A binder for this site on the DUF3846 domain-containing protein from Gemmiger faces mixed chemistry: hydrophobic side chains, exposed strand backbone and an acidic loop lie side by side. The binder here is a nanobody. All structures are modelled, and every verdict on binding is a prediction drawn from them rather than a measurement.

Target sequence: MNQNGEIRVLYVQPGKYPEEIKIPNTLETFQKYVCGSIESVRLDRDAYIICNDEGKLLPLPPNRLYGPTDFFAGPFLICGDGGEDLISLTDSQITKYEKKYHSPLIFLELYPKPITLKCTLELYAKCRGEEHQHDTQENEHDER

Starting nanobody: EVQLVESGGGLVQAGGSLRLSCVASGITLRGRLLAWYRQPPGNERDWVATIFFGVTDYADSVKGRFTVSRDNAKNTLYLQMNSLEPEDTATYYCWDQRAQIWGQGTLVTVSS

Predicted structure:
Amino acid sequence: MNQNGEIRVLYVQPGKYPEEIKIPNTLETFQKYVCGSIESVRLDRDAYIICNDEGKLLPLPPNRLYGPTDFFAGPFLICGDGGEDLISLTDSQITKYEKKYHSPLIFLELYPKPITLKCTLELYAKCRGEEHQHDTQENEHDER
Amino acid sequence: EVQLVESGGGLVQAGGSLRLSCVASGITLRGRLLAWYRQPPGNERDWVATIFFGVTDYADSVKGRFTVSRDNAKNTLYLQMNSLEPEDTATYYCWDQRAQIWGQGTLVTVSS
Repeated sequence: MNQNGEIRVLYVQPGKYPEEIKIPNTLETFQKYVCGSIESVRLDRDAYIICNDEGKLLPLPPNRLYGPTDFFAGPFLICGDGGEDLISLTDSQITKYEKKYHSPLIFLELYPKPITLKCTLELYAKCRGEEHQHDTQENEHDER
Repeated sequence: EVQLVESGGGLVQAGGSLRLSCVASGITLRGRLLAWYRQPPGNERDWVATIFFGVTDYADSVKGRFTVSRDNAKNTLYLQMNSLEPEDTATYYCWDQRAQIWGQGTLVTVSS
């Protein structure tokens, strides 16, 4: 069956603020955004997170916390729970989840429990050894 | 204990139809990536179809003829196979990605 409709979701990448995007509701698209094989994790009664099921094994960079003892590796999507289908997030969900996952994290330790610091985009890039752009002066800045 | 049990296989004439079932226990199928695979006699196991929530994908060889679906209330995955051809003869397996578990398989034989 064709599932070509677009849904409005949050896209959460390591080192970036959450981004509201519209994407086709297809397996191919989910796999593209999470950079590999997908799985779902229930976020709450109204939403799921779609993430890479091998993210920690590859590994992909650590992204955000999942409870007090776990974390998501690599980019993930937040989608609404429509019962049989994944659906668009509502405006209130977008606000709530953007706030919950707003700040990128620097992971000081992954195991046995993650130890993290919240950071701005600028601090994240600096801690990760951001490659300097030669011949161009650009200021990194924090944008919402 | 997580188990997947396939059923519904059998002997069918070319052009016929069968519906396979895969009943799960020990897990709830909702929210999981589930798939059907098949192993033709003397060959490797081939991917047939995947379902994840309401989205599906199919191998080219079965598009338009096979339909995967899930009934969450019965915790059952289905494969509706129409316009069967002799090359569809295989043992069919359901698979749950999260648990990395296969069912025991159900044999489908399509005669010409």

Numbering is sequential along each chain, with no antibody scheme. Each mutation is made in the best design so far, called the reference.

Is the V55F design predicted to be a stronger binder? No, it is predicted to be weaker. In CDR2, Val55 rests against the target's Asn25, Thr26 and Leu27. Phenylalanine keeps these partners and also reaches Asn2 and Phe30. However, binder Leu33 and Thr50 lose their packing on target Ile38 and Leu27, and binder Arg30 loses its hydrogen bond to the target's Gly83 backbone. The ring seems to fit only at its neighbours' expense.

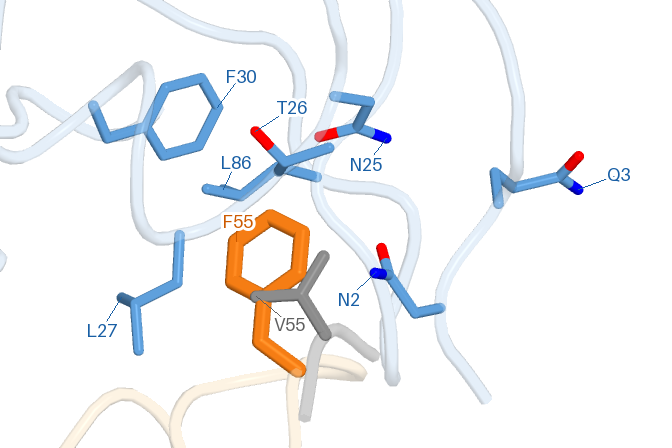
V55F, with the old side chain gray, the new one orange, and target residues including Asn25, Leu27 and Phe30 blue. Throughout, dashed lines are the polar contacts of just the one model drawn; the text follows the consensus of the predictions, so the two can differ.

Where does V55W stand against the reference in predicted binding? Far behind it. Tryptophan adds packing on target Phe30 and Leu86 and a hydrogen bond to the Asn25 backbone, but the same contacts disappear elsewhere as with phenylalanine. The larger ring probably disturbs the fit further, and valine stays.

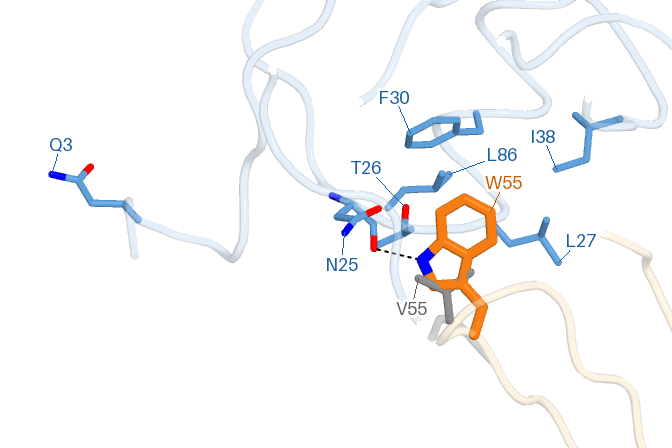
V55W beside target Asn25, Leu27, Phe30 and Leu86.

If F53M were built, would it beat the reference? Probably not; it is predicted to fall far short. Phe53 in CDR2 lies against target Ser40, Tyr48, Asp85 and Leu86, and methionine retains all but Ser40. A flexible chain may fill this space less well than a flat, rigid ring.

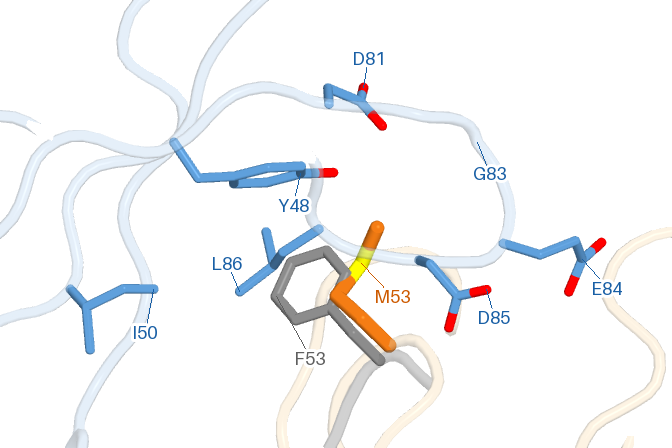
F53M among target Tyr48, Asp85 and Leu86.

Does V55P weaken the predicted binding? It strengthens it, in fact, and this design becomes the reference. Proline touches target Asn25, Thr26 and Leu27 just as valine does, while binder Gly54 loses its backbone hydrogen bond to target Glu84. The contacts do not explain the gain. Proline restricts the backbone and may steady CDR2 without adding bulk.

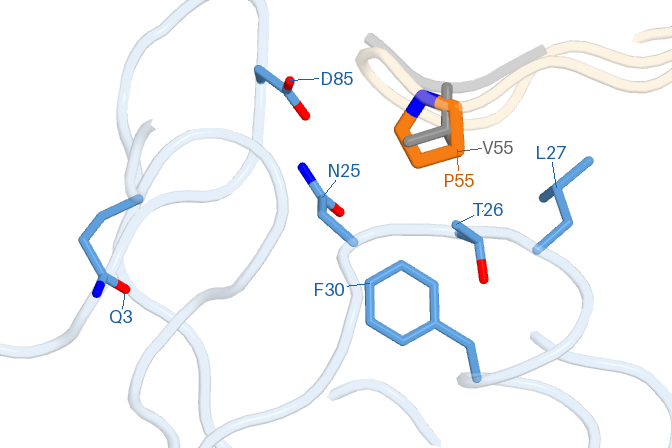
V55P next to target Asn25, Thr26 and Leu27.

Might R98I be expected to bind more poorly? Yes, poorer binding is expected. Arg98 in CDR3 hydrogen-bonds to the backbone of target Ser40, whereas isoleucine finds no lasting contact. Its short hydrocarbon side chain cannot donate a hydrogen bond, which plausibly accounts for the decline.

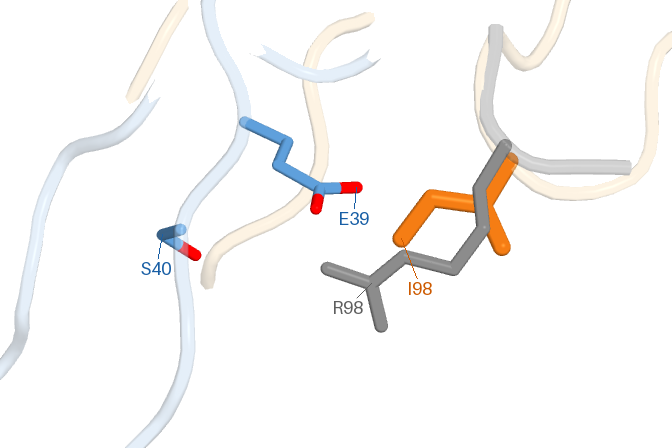
R98I near target Glu39 and Ser40.

Is T56W a stronger binder in the model? No, it is a much weaker one. Thr56 in CDR2 only grazes target Leu27. With tryptophan there, the complex cannot be modelled reliably, so no contacts are available to explain the result. A lightly engaged position may still lack room for a large ring.

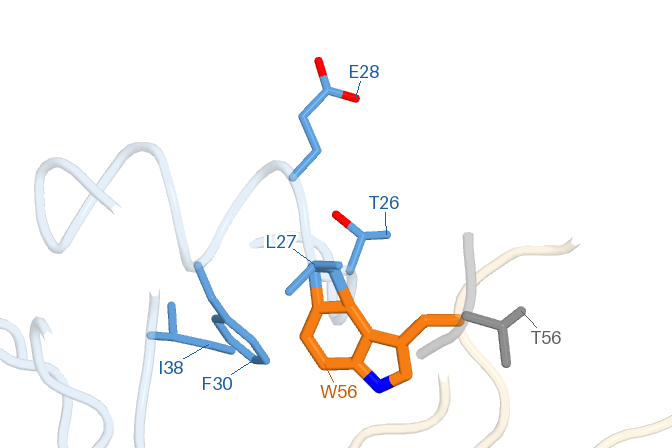
T56W with target Thr26, Leu27 and Glu28.

Where does the prediction place F53Y relative to the reference? Far behind. Tyrosine adds just a hydroxyl to the ring that sits against target Ser40, Tyr48, Asp85 and Leu86, yet the nanobody's placement becomes uncertain. The space may be too snug for the hydroxyl or offer it no partner, although that remains a guess.

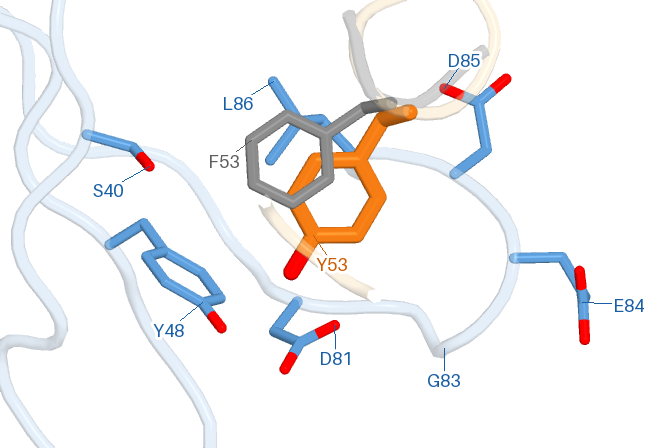
F53Y among target Ser40, Tyr48, Asp85 and Leu86.

Assuming R30Y were made, would it outdo the reference? Most likely, yes: predicted binding improves, and V55P+R30Y becomes the reference. Arg30 in CDR1 forms a salt bridge with target Asp81 and contacts Gly83, but it also lies near the target's positively charged Arg42.

Tyrosine packs against target Tyr48, Asp81, Gly83 and Glu84, and hydrogen-bonds to Asp81 and the backbones of Gly83 and Asp85. The binder's framework residue Asn72 also gains a bond to the Gly83 backbone. A closer fit, perhaps helped by relief of charge repulsion, appears to outweigh the lost salt bridge.

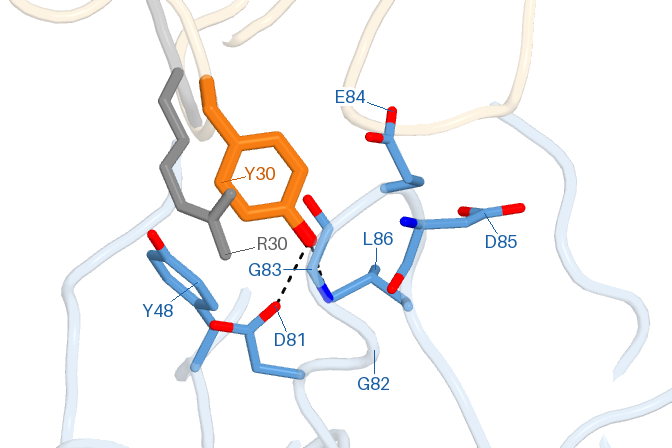
R30Y beside target Tyr48, Asp81, Gly83 and Asp85.

Does Y30N make this a weaker binder? Yes, by the prediction. Asparagine is polar but short, and merely brushes target Tyr48, Gly83 and Glu84. Binder Asn72 also loses its hydrogen bonds to target Gly83 and Glu84. Hydrogen-bonding groups seem of little use here without enough reach.

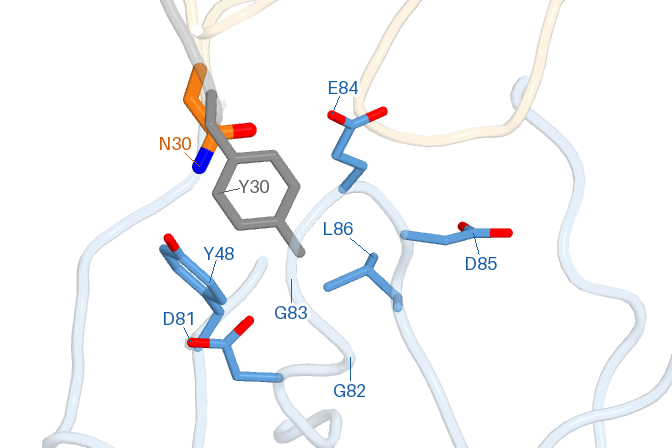
Y30N near target Tyr48, Gly83 and Glu84.

Should we expect poorer binding from G31R? Yes, much poorer binding is predicted. Gly31 in CDR1 hydrogen-bonds through its backbone to target Ser40, and with arginine the model gives no dependable arrangement of the complex. Crowding of this close approach and repulsion from target Arg42 are both possible, but neither is established.

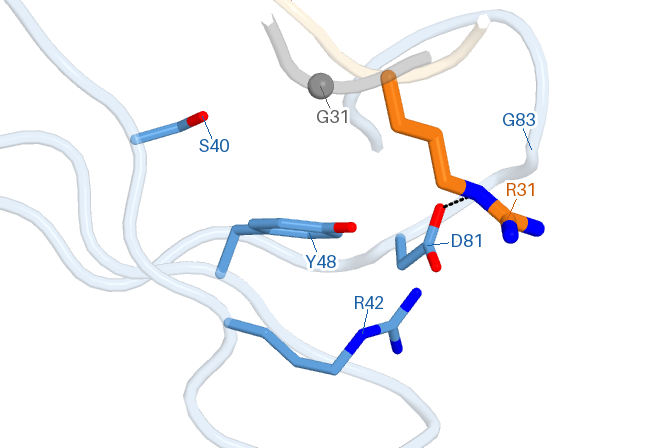
G31R with target Ser40, Arg42 and Tyr48.

Is Y30L computed to bind more strongly? No, more weakly. Of tyrosine's contacts, leucine preserves only the packing against target Glu84, and binder Asn72 again loses its bonds to the acidic loop. Hydrophobic bulk alone appears a poor match for a surface rich in carboxylates and backbone polar groups.

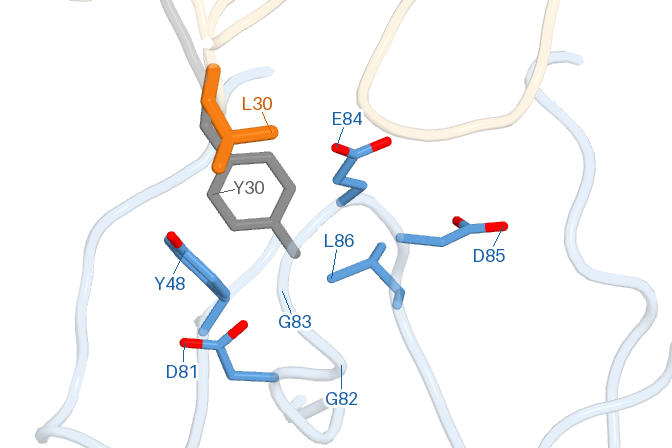
Y30L beside target Asp81, Gly83 and Glu84.

How does P55Y compare with the reference in predicted binding? It trails by a wide margin. Tyrosine hydrogen-bonds to target Asn25 and the Leu86 backbone, and its packing moves from Thr26 and Leu27 to Phe30, Asp85 and Leu86. Binder Gly54 and Gln97 gain contacts too. Yet binder Tyr30 loses its bond to the target's Asp85 backbone, and binder Leu33 and Thr50 lose their packing, as with the other aromatic residues at 55. That repetition points to bulk as the problem.

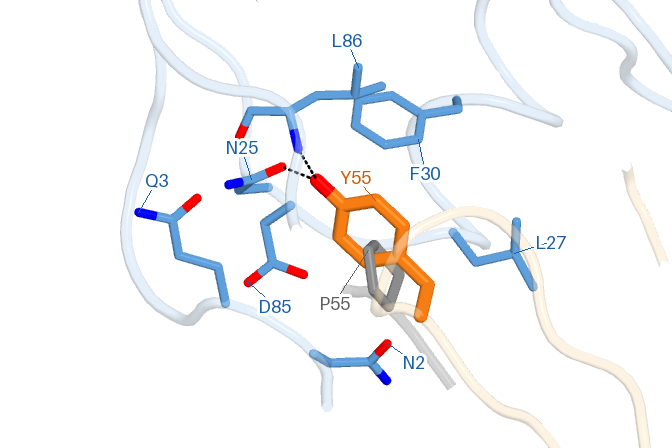
P55Y among target Asn25, Phe30, Asp85 and Leu86.

Would G54Y, once built, beat the reference? Probably not; its predicted binding falls far short. Gly54 in CDR2 makes a backbone hydrogen bond to target Asp85. Tyrosine instead lies against target Asn2, Asn25 and Asp85 and bonds to Asn25. Target Leu27 exchanges binder Thr50 and Phe52 for Leu33 and Thr56, and Phe52 also leaves target Glu39. This suggests that the side chain pushes CDR2 into a less favorable position.

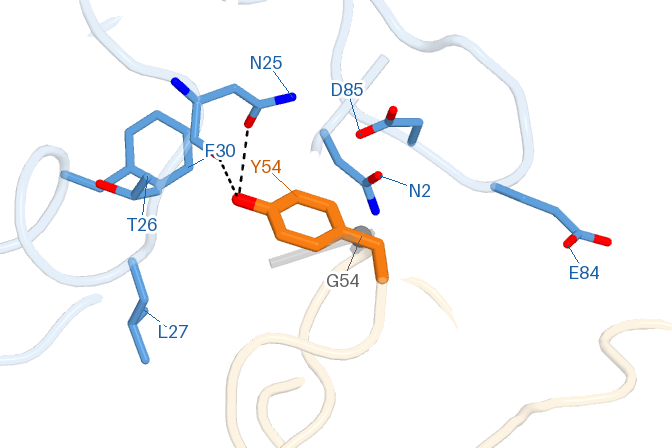
G54Y next to target Asn2, Asn25 and Asp85.

Does Y30S lower the expected affinity? Yes, greatly. Serine keeps a hydroxyl but makes no consistent contact with the target. Binder Arg70 and Asn72 also lose their hydrogen bonds to the backbones of target Glu84 and Gly83, respectively. The hydroxyl apparently needs the ring to carry it to the loop.

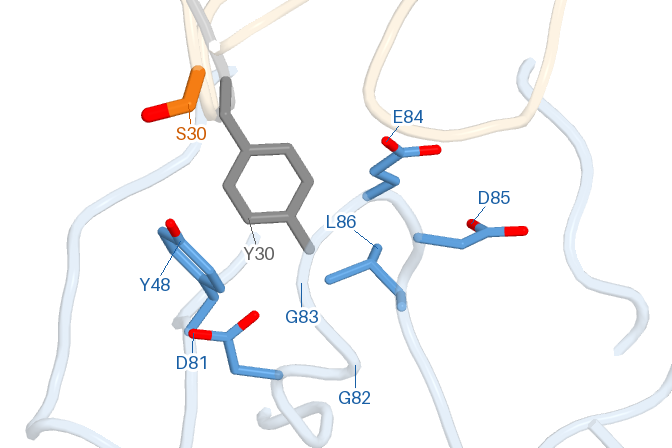
Y30S near target Asp81, Gly83 and Glu84.

Might G54H be expected to bind less well? Yes, weaker binding is predicted. Histidine hydrogen-bonds to target Asn2, Asp85 and the Asn25 backbone, and some neighbouring contacts are gained. However, binder Thr50, Phe52 and Pro55 part from target Leu27, Glu39 and Asn25, respectively. Phe52 does keep its hold on Leu27, which may be why the penalty is milder than with tyrosine.

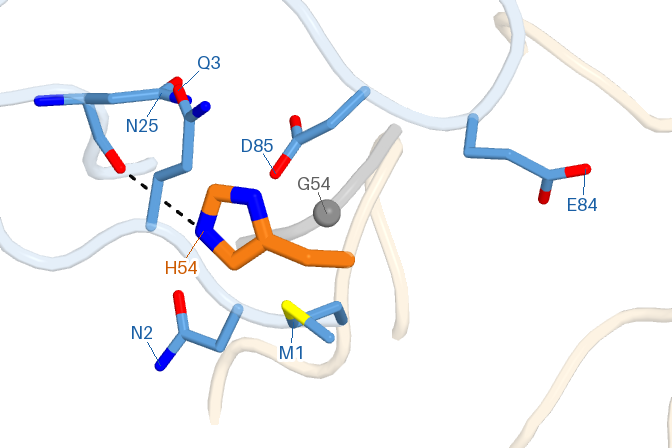
G54H beside target Asn2, Asn25 and Asp85.

Is Y30H predicted to be a stronger binder? No, a weaker one. Histidine imitates part of tyrosine's role, packing against target Tyr48 and Gly83 and bonding to Asp81 and the Gly83 backbone. It lacks the packing on Asp81 and Glu84 and the bond to the Asp85 backbone, probably because its smaller ring spans less of the loop.

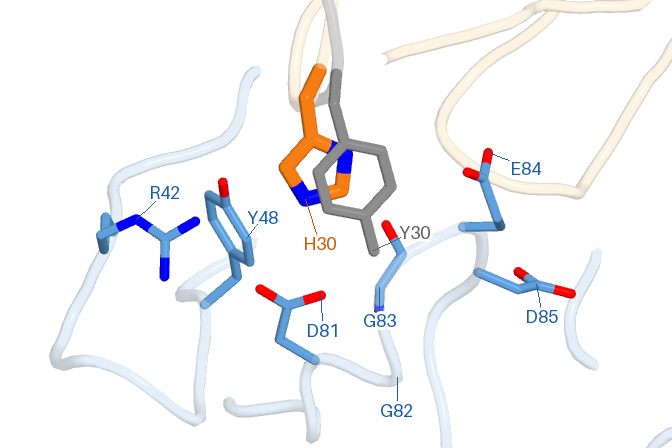
Y30H with target Tyr48, Asp81 and Gly83.

The best design overall is V55P+R30Y. It is predicted to bind far better than the starting nanobody, and its interface is modelled with confidence.

Final nanobody: EVQLVESGGGLVQAGGSLRLSCVASGITLYGRLLAWYRQPPGNERDWVATIFFGPTDYADSVKGRFTVSRDNAKNTLYLQMNSLEPEDTATYYCWDQRAQIWGQGTLVTVSS

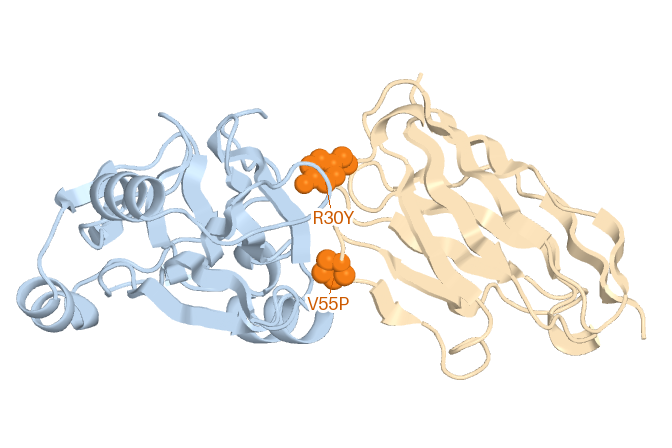
The whole final complex, with the target pale blue, the binder pale orange, and the V55P and R30Y side chains as orange spheres.

For this target, the predictions favor a hydrophobic centre surrounded by well-placed hydrogen bonds. Binder Phe52, never mutated here, covers target Leu27, Phe30, Ile38, Glu39, Ser40 and Ile50, with support from binder Leu33 and Thr50. Position 53 favors phenylalanine over either methionine or tyrosine. At the acidic loop, binder position 30 does best with tyrosine's combination of reach, flat surface and hydroxyl, alongside framework Arg70 and Asn72. Binder Gln97 and Arg98 supply hydrogen bonds to the target's strand backbone.

The predictions also favor compact residues around that centre: glycine at 31 and 54, proline at 55 and threonine at 56. They argue against large side chains at those positions, against shorter replacements for Tyr30, and against trading Arg98's hydrogen bond for a hydrocarbon side chain. Above all, they disfavor new contacts that come at the cost of the existing packing on target Leu27 and Ile38.